# A nanobody against a DUF1579 domain-containing protein

The starting design was a 117-residue nanobody (VHH) with no reliably predicted placement on its target, a DUF1579 domain-containing protein from Planctomycetota. All structures and outcomes here were computed predictions, and none was measured at the bench.

Target sequence: MEVTPCLDCLSAPAGTWTGLRVNPVSGESFPMSVEIDDGGRQFIGTVQTDEITFWRFSGHVVDGADFTADERAEWESALGREVTADLLLIEFEPETKLEGHFIRGTFRACIEDDAMTGIQVDGEYQHEFSLLWQS

Starting nanobody: QVQLQESGGGLVQPGGSLRLSCAASGSISNINFVGWYRQAPGKQREPVAISLIGGKTRYAEPVKGRFTISRDNAQNKVYLQMNSLKPEDTAVYYCWLFNPRTVTISWGQGTQVTVSS

Computed backbone of the complex, before any changes:
Amino acid sequence: MEVTPCLDCLSAPAGTWTGLRVNPVSGESFPMSVEIDDGGRQFIGTVQTDEITFWRFSGHVVDGADFTADERAEWESALGREVTADLLLIEFEPETKLEGHFIRGTFRACIEDDAMTGIQVDGEYQHEFSLLWQS
Amino acid sequence: QVQLQESGGGLVQPGGSLRLSCAASGSISNINFVGWYRQAPGKQREPVAISLIGGKTRYAEPVKGRFTISRDNAQNKVYLQMNSLKPEDTAVYYCWLFNPRTVTISWGQGTQVTVSS
Repeated sequence: MEVTPCLDCLSAPAGTWTGLRVNPVSGESFPMSVEIDDGGRQFIGTVQTDEITFWRFSGHVVDGADFTADERAEWESALGREVTADLLLIEFEPETKLEGHFIRGTFRACIEDDAMTGIQVDGEYQHEFSLLWQS
Repeated sequence: QVQLQESGGGLVQPGGSLRLSCAASGSISNINFVGWYRQAPGKQREPVAISLIGGKTRYAEPVKGRFTISRDNAQNKVYLQMNSLKPEDTAVYYCWLFNPRTVTISWGQGTQVTVSS
């Protein structure tokens, strides 16, 4: 029997979200999609960051209820919103390039209703993204 | 295919205001991303404003504080309120829609905005 540390904590759903990744300074946008294969507190999937760039990723649910003040401030700054205890937070990283350009860094997002919104952090570079659930 | 048609362009003096409208032939509910681009003579088309999900908006730096995008999903319309207009805002303004379900972009025909004394 395998038991997660918190059985009644939030889990990420499987599914596909599509939308845009946006440079917050220039306003330039690129198509983006995230597909989570099976969901759970640990998950894998495929991220598309522009018309030609696709990567496999691994990710996990982040438990905002247990944040220190510093962690909460970091996540609220990244998401541009208040982080409540019941907000589903995820973090994922590209692992294997399938096509296109090299990408790296951490994706931090929240999933609420039909939306996945967040940022891609690559050192000093950040792009916001806004995606809608499709299936 | 959704068709987009802009209106509200014209000639205005510096410091003046215009409100652009974009009528869509189909639904632009919360599954669509909408915005405005512009193209001045001899330049590439550039983003102006984008309305994202959850009411979040983004603006190109030269227009921040002066331009406001809004949308009326019930009437399938997008608006761009342009205040404190400057000669450098002179361009053809295009309404734009991204459909995330089909991963497709629709463009309007454009409306000319000319800011000149």

Residues are numbered sequentially along each chain, not by an antibody scheme. Each design was made from the incumbent, the best design up to that point, and compared with it.

## The CDR3 and CDR1 loops

Following F98->Y in CDR3, the complex showed impaired predicted binding. The mutation added a hydroxyl to the ring, but neither version had a dependable placement, so contacts could not explain the decline. The starting design remained the incumbent.

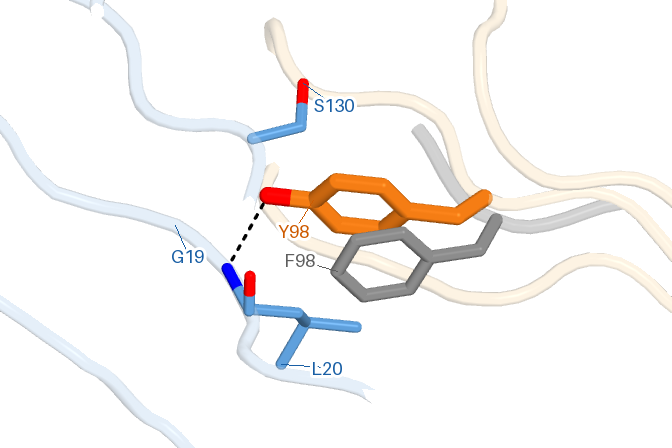
F98->Y near target G19, L20 and S130, with the old binder laid onto the new pose (old side chain gray, new one orange, target residues blue). Here and below, any dashes link polar atoms that lie close in one sampled model; some don't hold up in repeat predictions, and the text doesn't count them.

The I31->D variant's predicted affinity rose above the incumbent's. The nanobody now took up a defined position, with D31 in CDR1 resting against target L132. Aspartate is an unusual partner for leucine, so this contact alone hardly explained the gain; the short, charged side chain may have favored a suitable loop shape. D31 was carried forward.

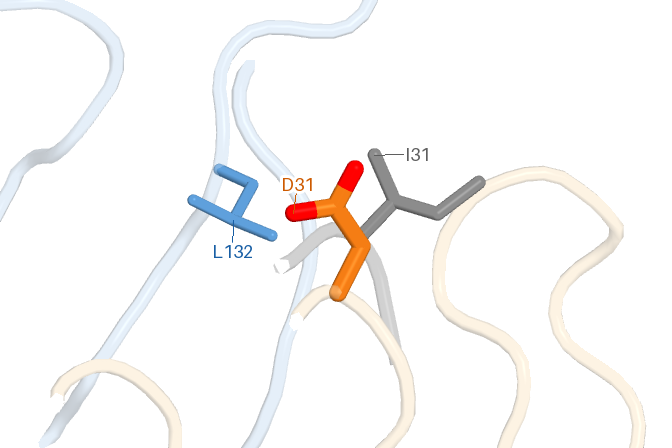
I31->D beside target L132.

With F33->I/P100->D in place, the target was predicted to be engaged far worse than by the incumbent. Binder F33 had lain against target G19, L20 and S130, while P100 in CDR3 had touched target T18 and made a backbone hydrogen bond to it. The variant had no reliable placement. Losing the flat ring or the proline's rigidity could each have contributed.

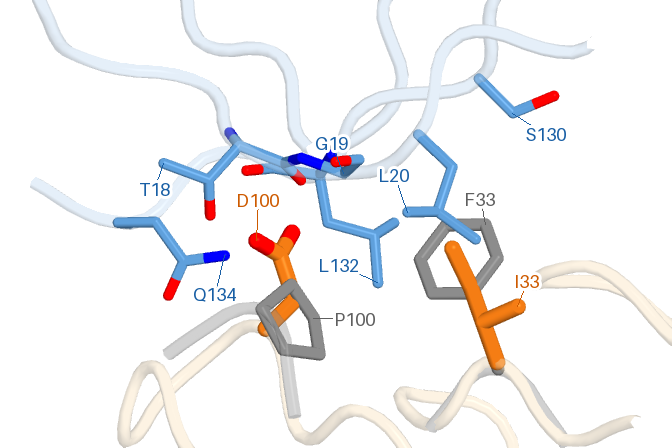
F33->I/P100->D laid onto the earlier design's pose, with target T18, G19, L20, S130, L132 and Q134.

For F33->H/R58->K, computed affinity decreased sharply relative to the incumbent. Histidine put a smaller, more polar ring where F33 had covered target G19 and L20, and lysine replaced the CDR2 arginine that had formed a salt bridge with target E128. Although a ring and a positive charge were retained, the defined pose was lost.

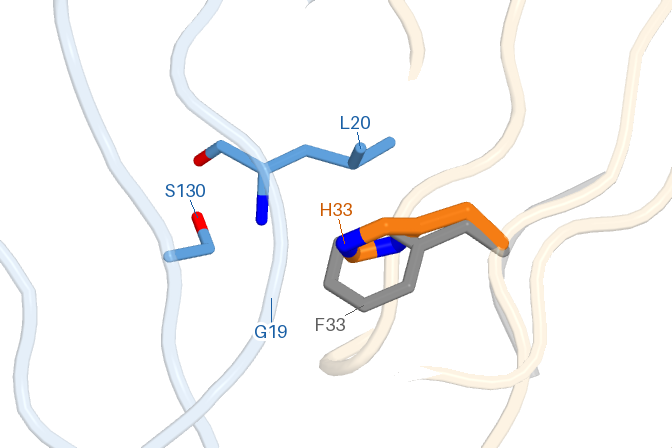
F33->H laid onto the earlier design's pose, with target G19, L20 and S130.

## CDR2 and the target's C-terminal strand

Following I53->M/R58->M, the modelled complex showed greatly impaired binding. Binder I53 had nestled against target S130 and L132. Methionine offered a more flexible chain there, and at position 58 it removed the charge that had paired with target E128. No dependable pose remained, and the two effects could not be separated.

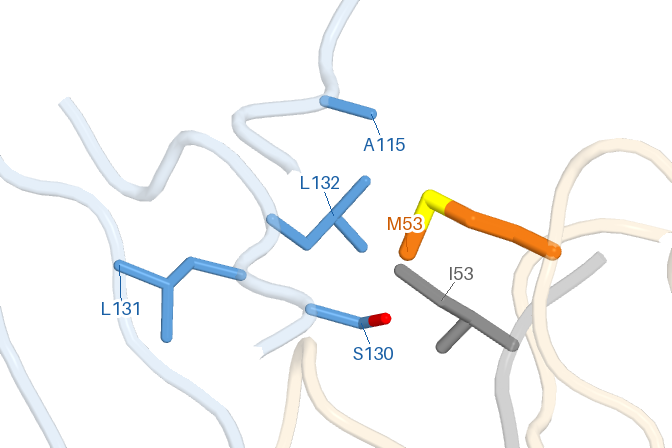
I53->M with target A115, S130, L131 and L132.

The I53->S variant's predicted affinity sank far below the incumbent's. This mutation alone was enough to unsettle the nanobody's placement. Serine is small and polar, so the result suggested that the strand surface at target S130 and L132 needed a substantial nonpolar partner.

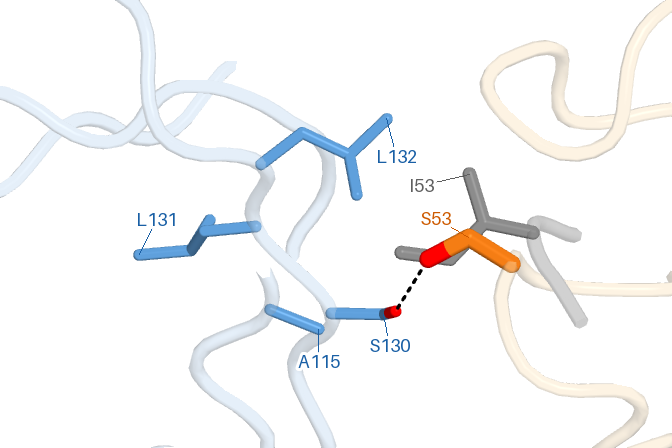
I53->S with target A115, S130, L131 and L132.

With I53->L/I105->Y in place, modelled engagement of the target was far better than with the incumbent. L53 lay against target S130 and L131, where isoleucine had met S130 and L132. In CDR3, I105 had made no lasting contact, whereas Y105 grazed target L20, S29, F30 and P31. Binder P100 also stopped resting on target T18. Leucine branches farther from the backbone and may have fitted the strand better, but neither mutation was tested alone. Both were carried forward.

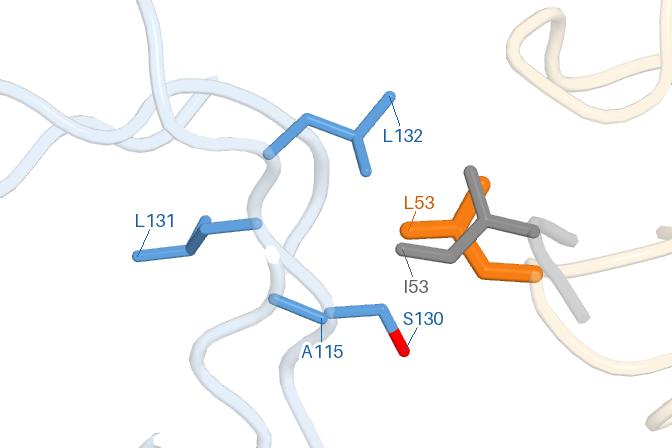
I53->L with target A115, S130, L131 and L132.

## Around target L132, L20 and E128

For D31->Y/K56->R, predicted affinity decreased greatly relative to the incumbent. Y31 did not maintain the contact that D31 had made with target L132. In CDR2, K56 had brushed target L79, and R56 brushed both L79 and E128. New packing of binder P100 on target T18 and binder Y105 on target P31 did not compensate. The bulky tyrosine at position 31 was a plausible cause, though it was not isolated.

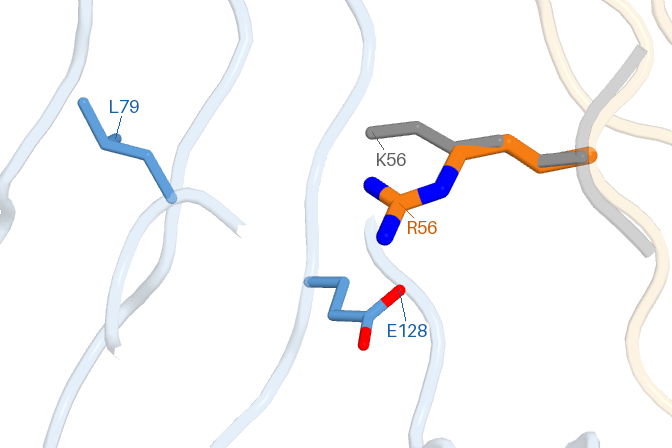
K56->R with target L79 and E128.

Following D31->Y/F98->Y, the complex showed severely impaired binding in the prediction. The incumbent's F98 had covered target G19, L20 and P31, and its D31 had touched target L132, but the variant could not be placed reliably. Each tyrosine had already appeared in a losing design. At position 98, a hydroxyl may have been unwelcome on such a nonpolar patch.

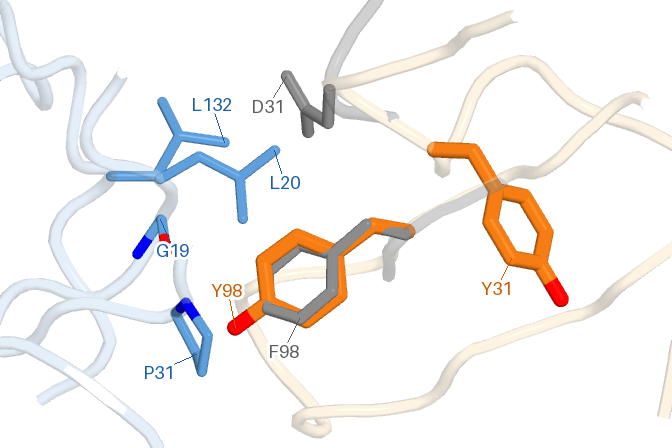
D31->Y/F98->Y laid onto the earlier design's pose, with target G19, L20, P31 and L132.

The R58->K/F98->L variant's computed affinity fell far below the incumbent's. Its placement became uncertain, leaving no clear counterpart to the R58 salt bridge with target E128 or the F98 packing on target G19, L20 and P31. Leucine lacks phenylalanine's broad face, and lysine lacks arginine's planar array of hydrogen-bond donors; either difference could have mattered.

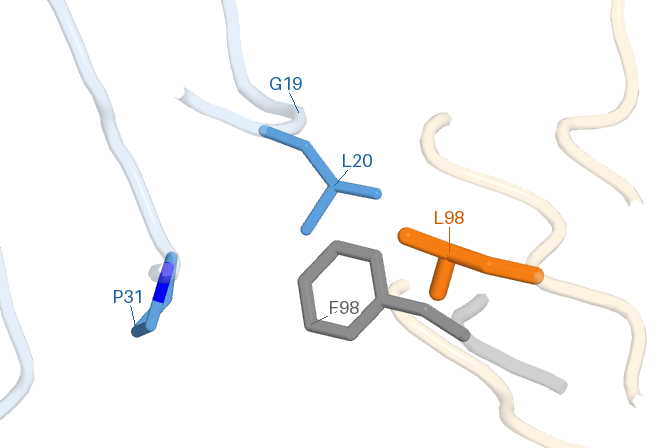
F98->L with target G19, L20 and P31.

With K56->L/R58->K in place, the target was predicted to be engaged worse than by the incumbent. K58 kept the salt bridge to target E128 and added packing against target V22. L56 only skimmed E128, where K56 had skimmed target L79. Removing a positive charge near the glutamate may have been costly, or lysine may have made a poorer bridge than arginine.

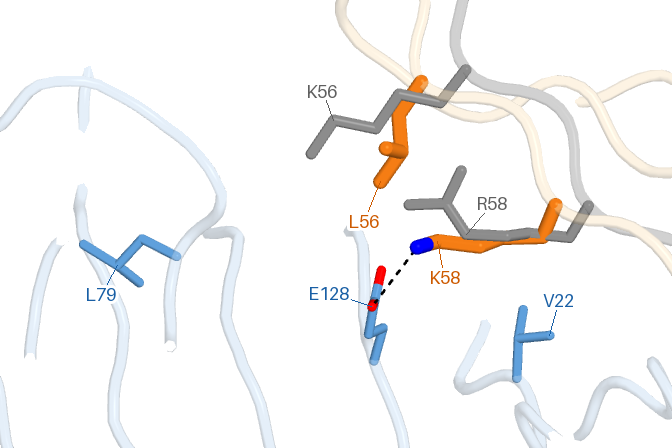
K56->L/R58->K with target V22, L79 and E128.

For G54->L/K56->R, predicted affinity increased relative to the incumbent. Binder G54 had made no persistent contact, but L54 reached target A115. R56 turned a glancing touch on target L79 into a hydrogen bond to its backbone and joined binder R58 in bridging to target E128. Arginine had not made these bonds in the earlier D31->Y/K56->R design, so its value appeared to depend on its surroundings. Both mutations were carried forward, with the credit undivided.

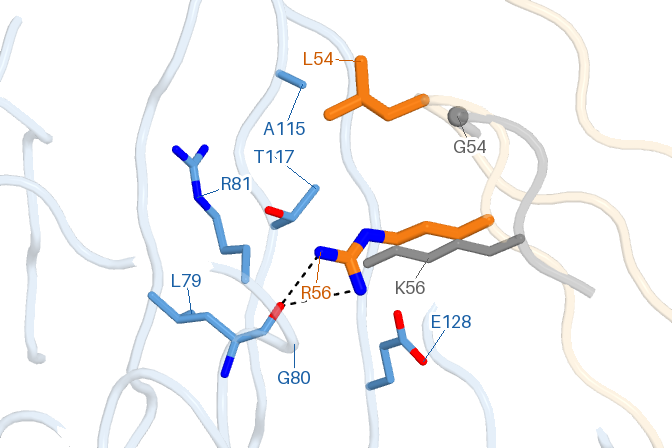
G54->L/K56->R with target L79, G80, R81, A115, T117 and E128.

## CDR1 and CDR3 along target T18 to L20

Following F33->L, the complex showed greatly impaired predicted binding. L33 still touched target L20 but lost G19 and S130, and a new contact between binder L52 and target S130 did not make up for it. Glycine leaves the backbone exposed, and a flat ring probably covered that shallow spot better than a branched chain could.

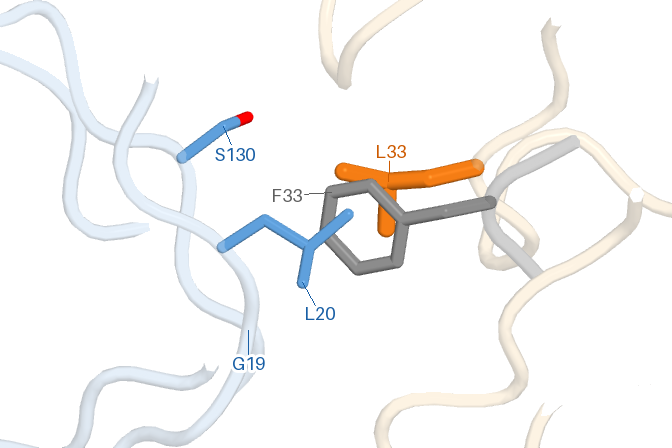
F33->L with target G19, L20 and S130.

The P100->T variant's modelled affinity dropped far below the incumbent's. P100 had by now come to rest against target L132. T100 instead lay against target T18, made a backbone hydrogen bond to it and hydrogen-bonded to target Q134, while binder Y105 gained a hydrogen bond to target S29. However, neither position 100 nor binder R101 still covered L132. That packing, or proline's restraint of the loop, was apparently worth more than the new polar bonds.

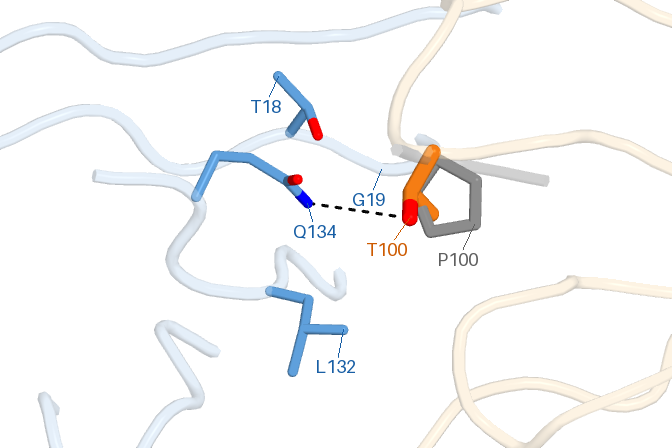
P100->T with target T18, G19, L132 and Q134.

With D31->N/F98->D in place, computed engagement was far worse than with the incumbent, and no trustworthy pose emerged. Asparagine neutralized the residue that had touched target L132, while aspartate replaced the ring that had covered target G19 and L20. Burying a charge on that nonpolar surface would likely be costly, though the loss of charge at position 31 could also have contributed.

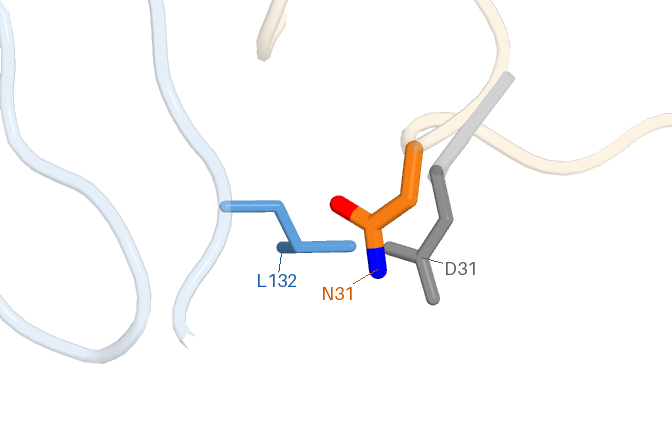
D31->N laid onto the earlier design's pose, with target L132.

For F33->H/P100->Y, predicted affinity decreased steeply relative to the incumbent. H33 stayed on target G19 and L20 and exchanged packing on S130 for a hydrogen bond to its backbone. Y100 retained target L132 and added packing on T18 and G19, with a backbone hydrogen bond to T18. Binder F98 also reached target P31, and binder V103 reached T18 and P31. Against this, binder L54 left target A115, R56 lost its bridge to target E128, and R101 left target L132. The new rings may have shifted the nanobody toward CDR3 contacts at the expense of CDR2.

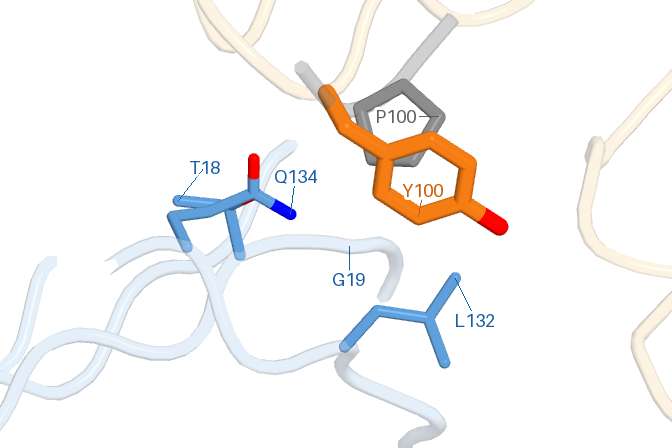
P100->Y with target T18, G19, L132 and Q134.

## The interface as a whole

The best design carried I31->D/I53->L/G54->L/K56->R/I105->Y. Its predicted binding was far better than that of the start, and its interface was modelled with confidence.

Final nanobody: QVQLQESGGGLVQPGGSLRLSCAASGSISNDNFVGWYRQAPGKQREPVAISLLLGRTRYAEPVKGRFTISRDNAQNKVYLQMNSLKPEDTAVYYCWLFNPRTVTYSWGQGTQVTVSS

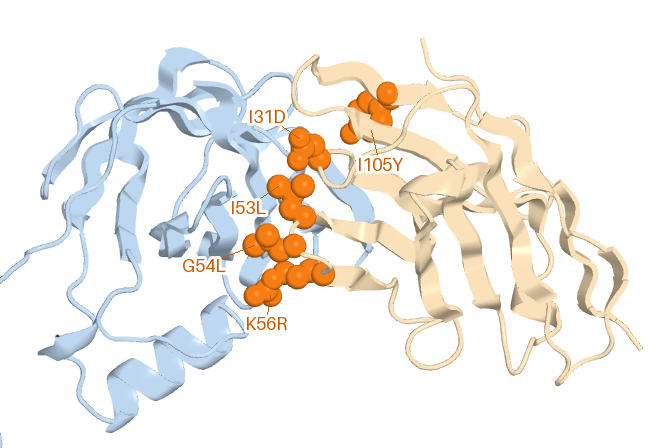
The whole final complex, with the target pale blue, the binder pale orange and the side chains that differ from the start as orange spheres.

The predictions favored nonpolar cover across the target's strands. Phenylalanine was preferred at binder positions 33 and 98, over target G19 and L20, with binder W96 also meeting L20. In CDR2, L53 lay along target S130 to L132 and made a backbone hydrogen bond to S130, L54 reached target A115, and I50 and L52 covered target V22. Binder D31, P100 and R101 gathered around target L132, while framework P47 rested on target G27 and E28.

The favored polar anchor was a pair of binder arginines, R56 and R58, facing target E128, with R56 also bonding to the backbone of target L79. Binder Y105 had no firm contact in the final complex, so its contribution remained uncertain.

The predictions argued against leucine at binder position 33, serine at 53, tyrosine at 98 and threonine at 100, each tested alone. Replacing D31 or R58 also fared poorly, though only ever alongside another mutation. Above all, they favored preserving the flat rings, the packing around target L132 and the bridges to target E128 over adding contacts near target T18 and P31.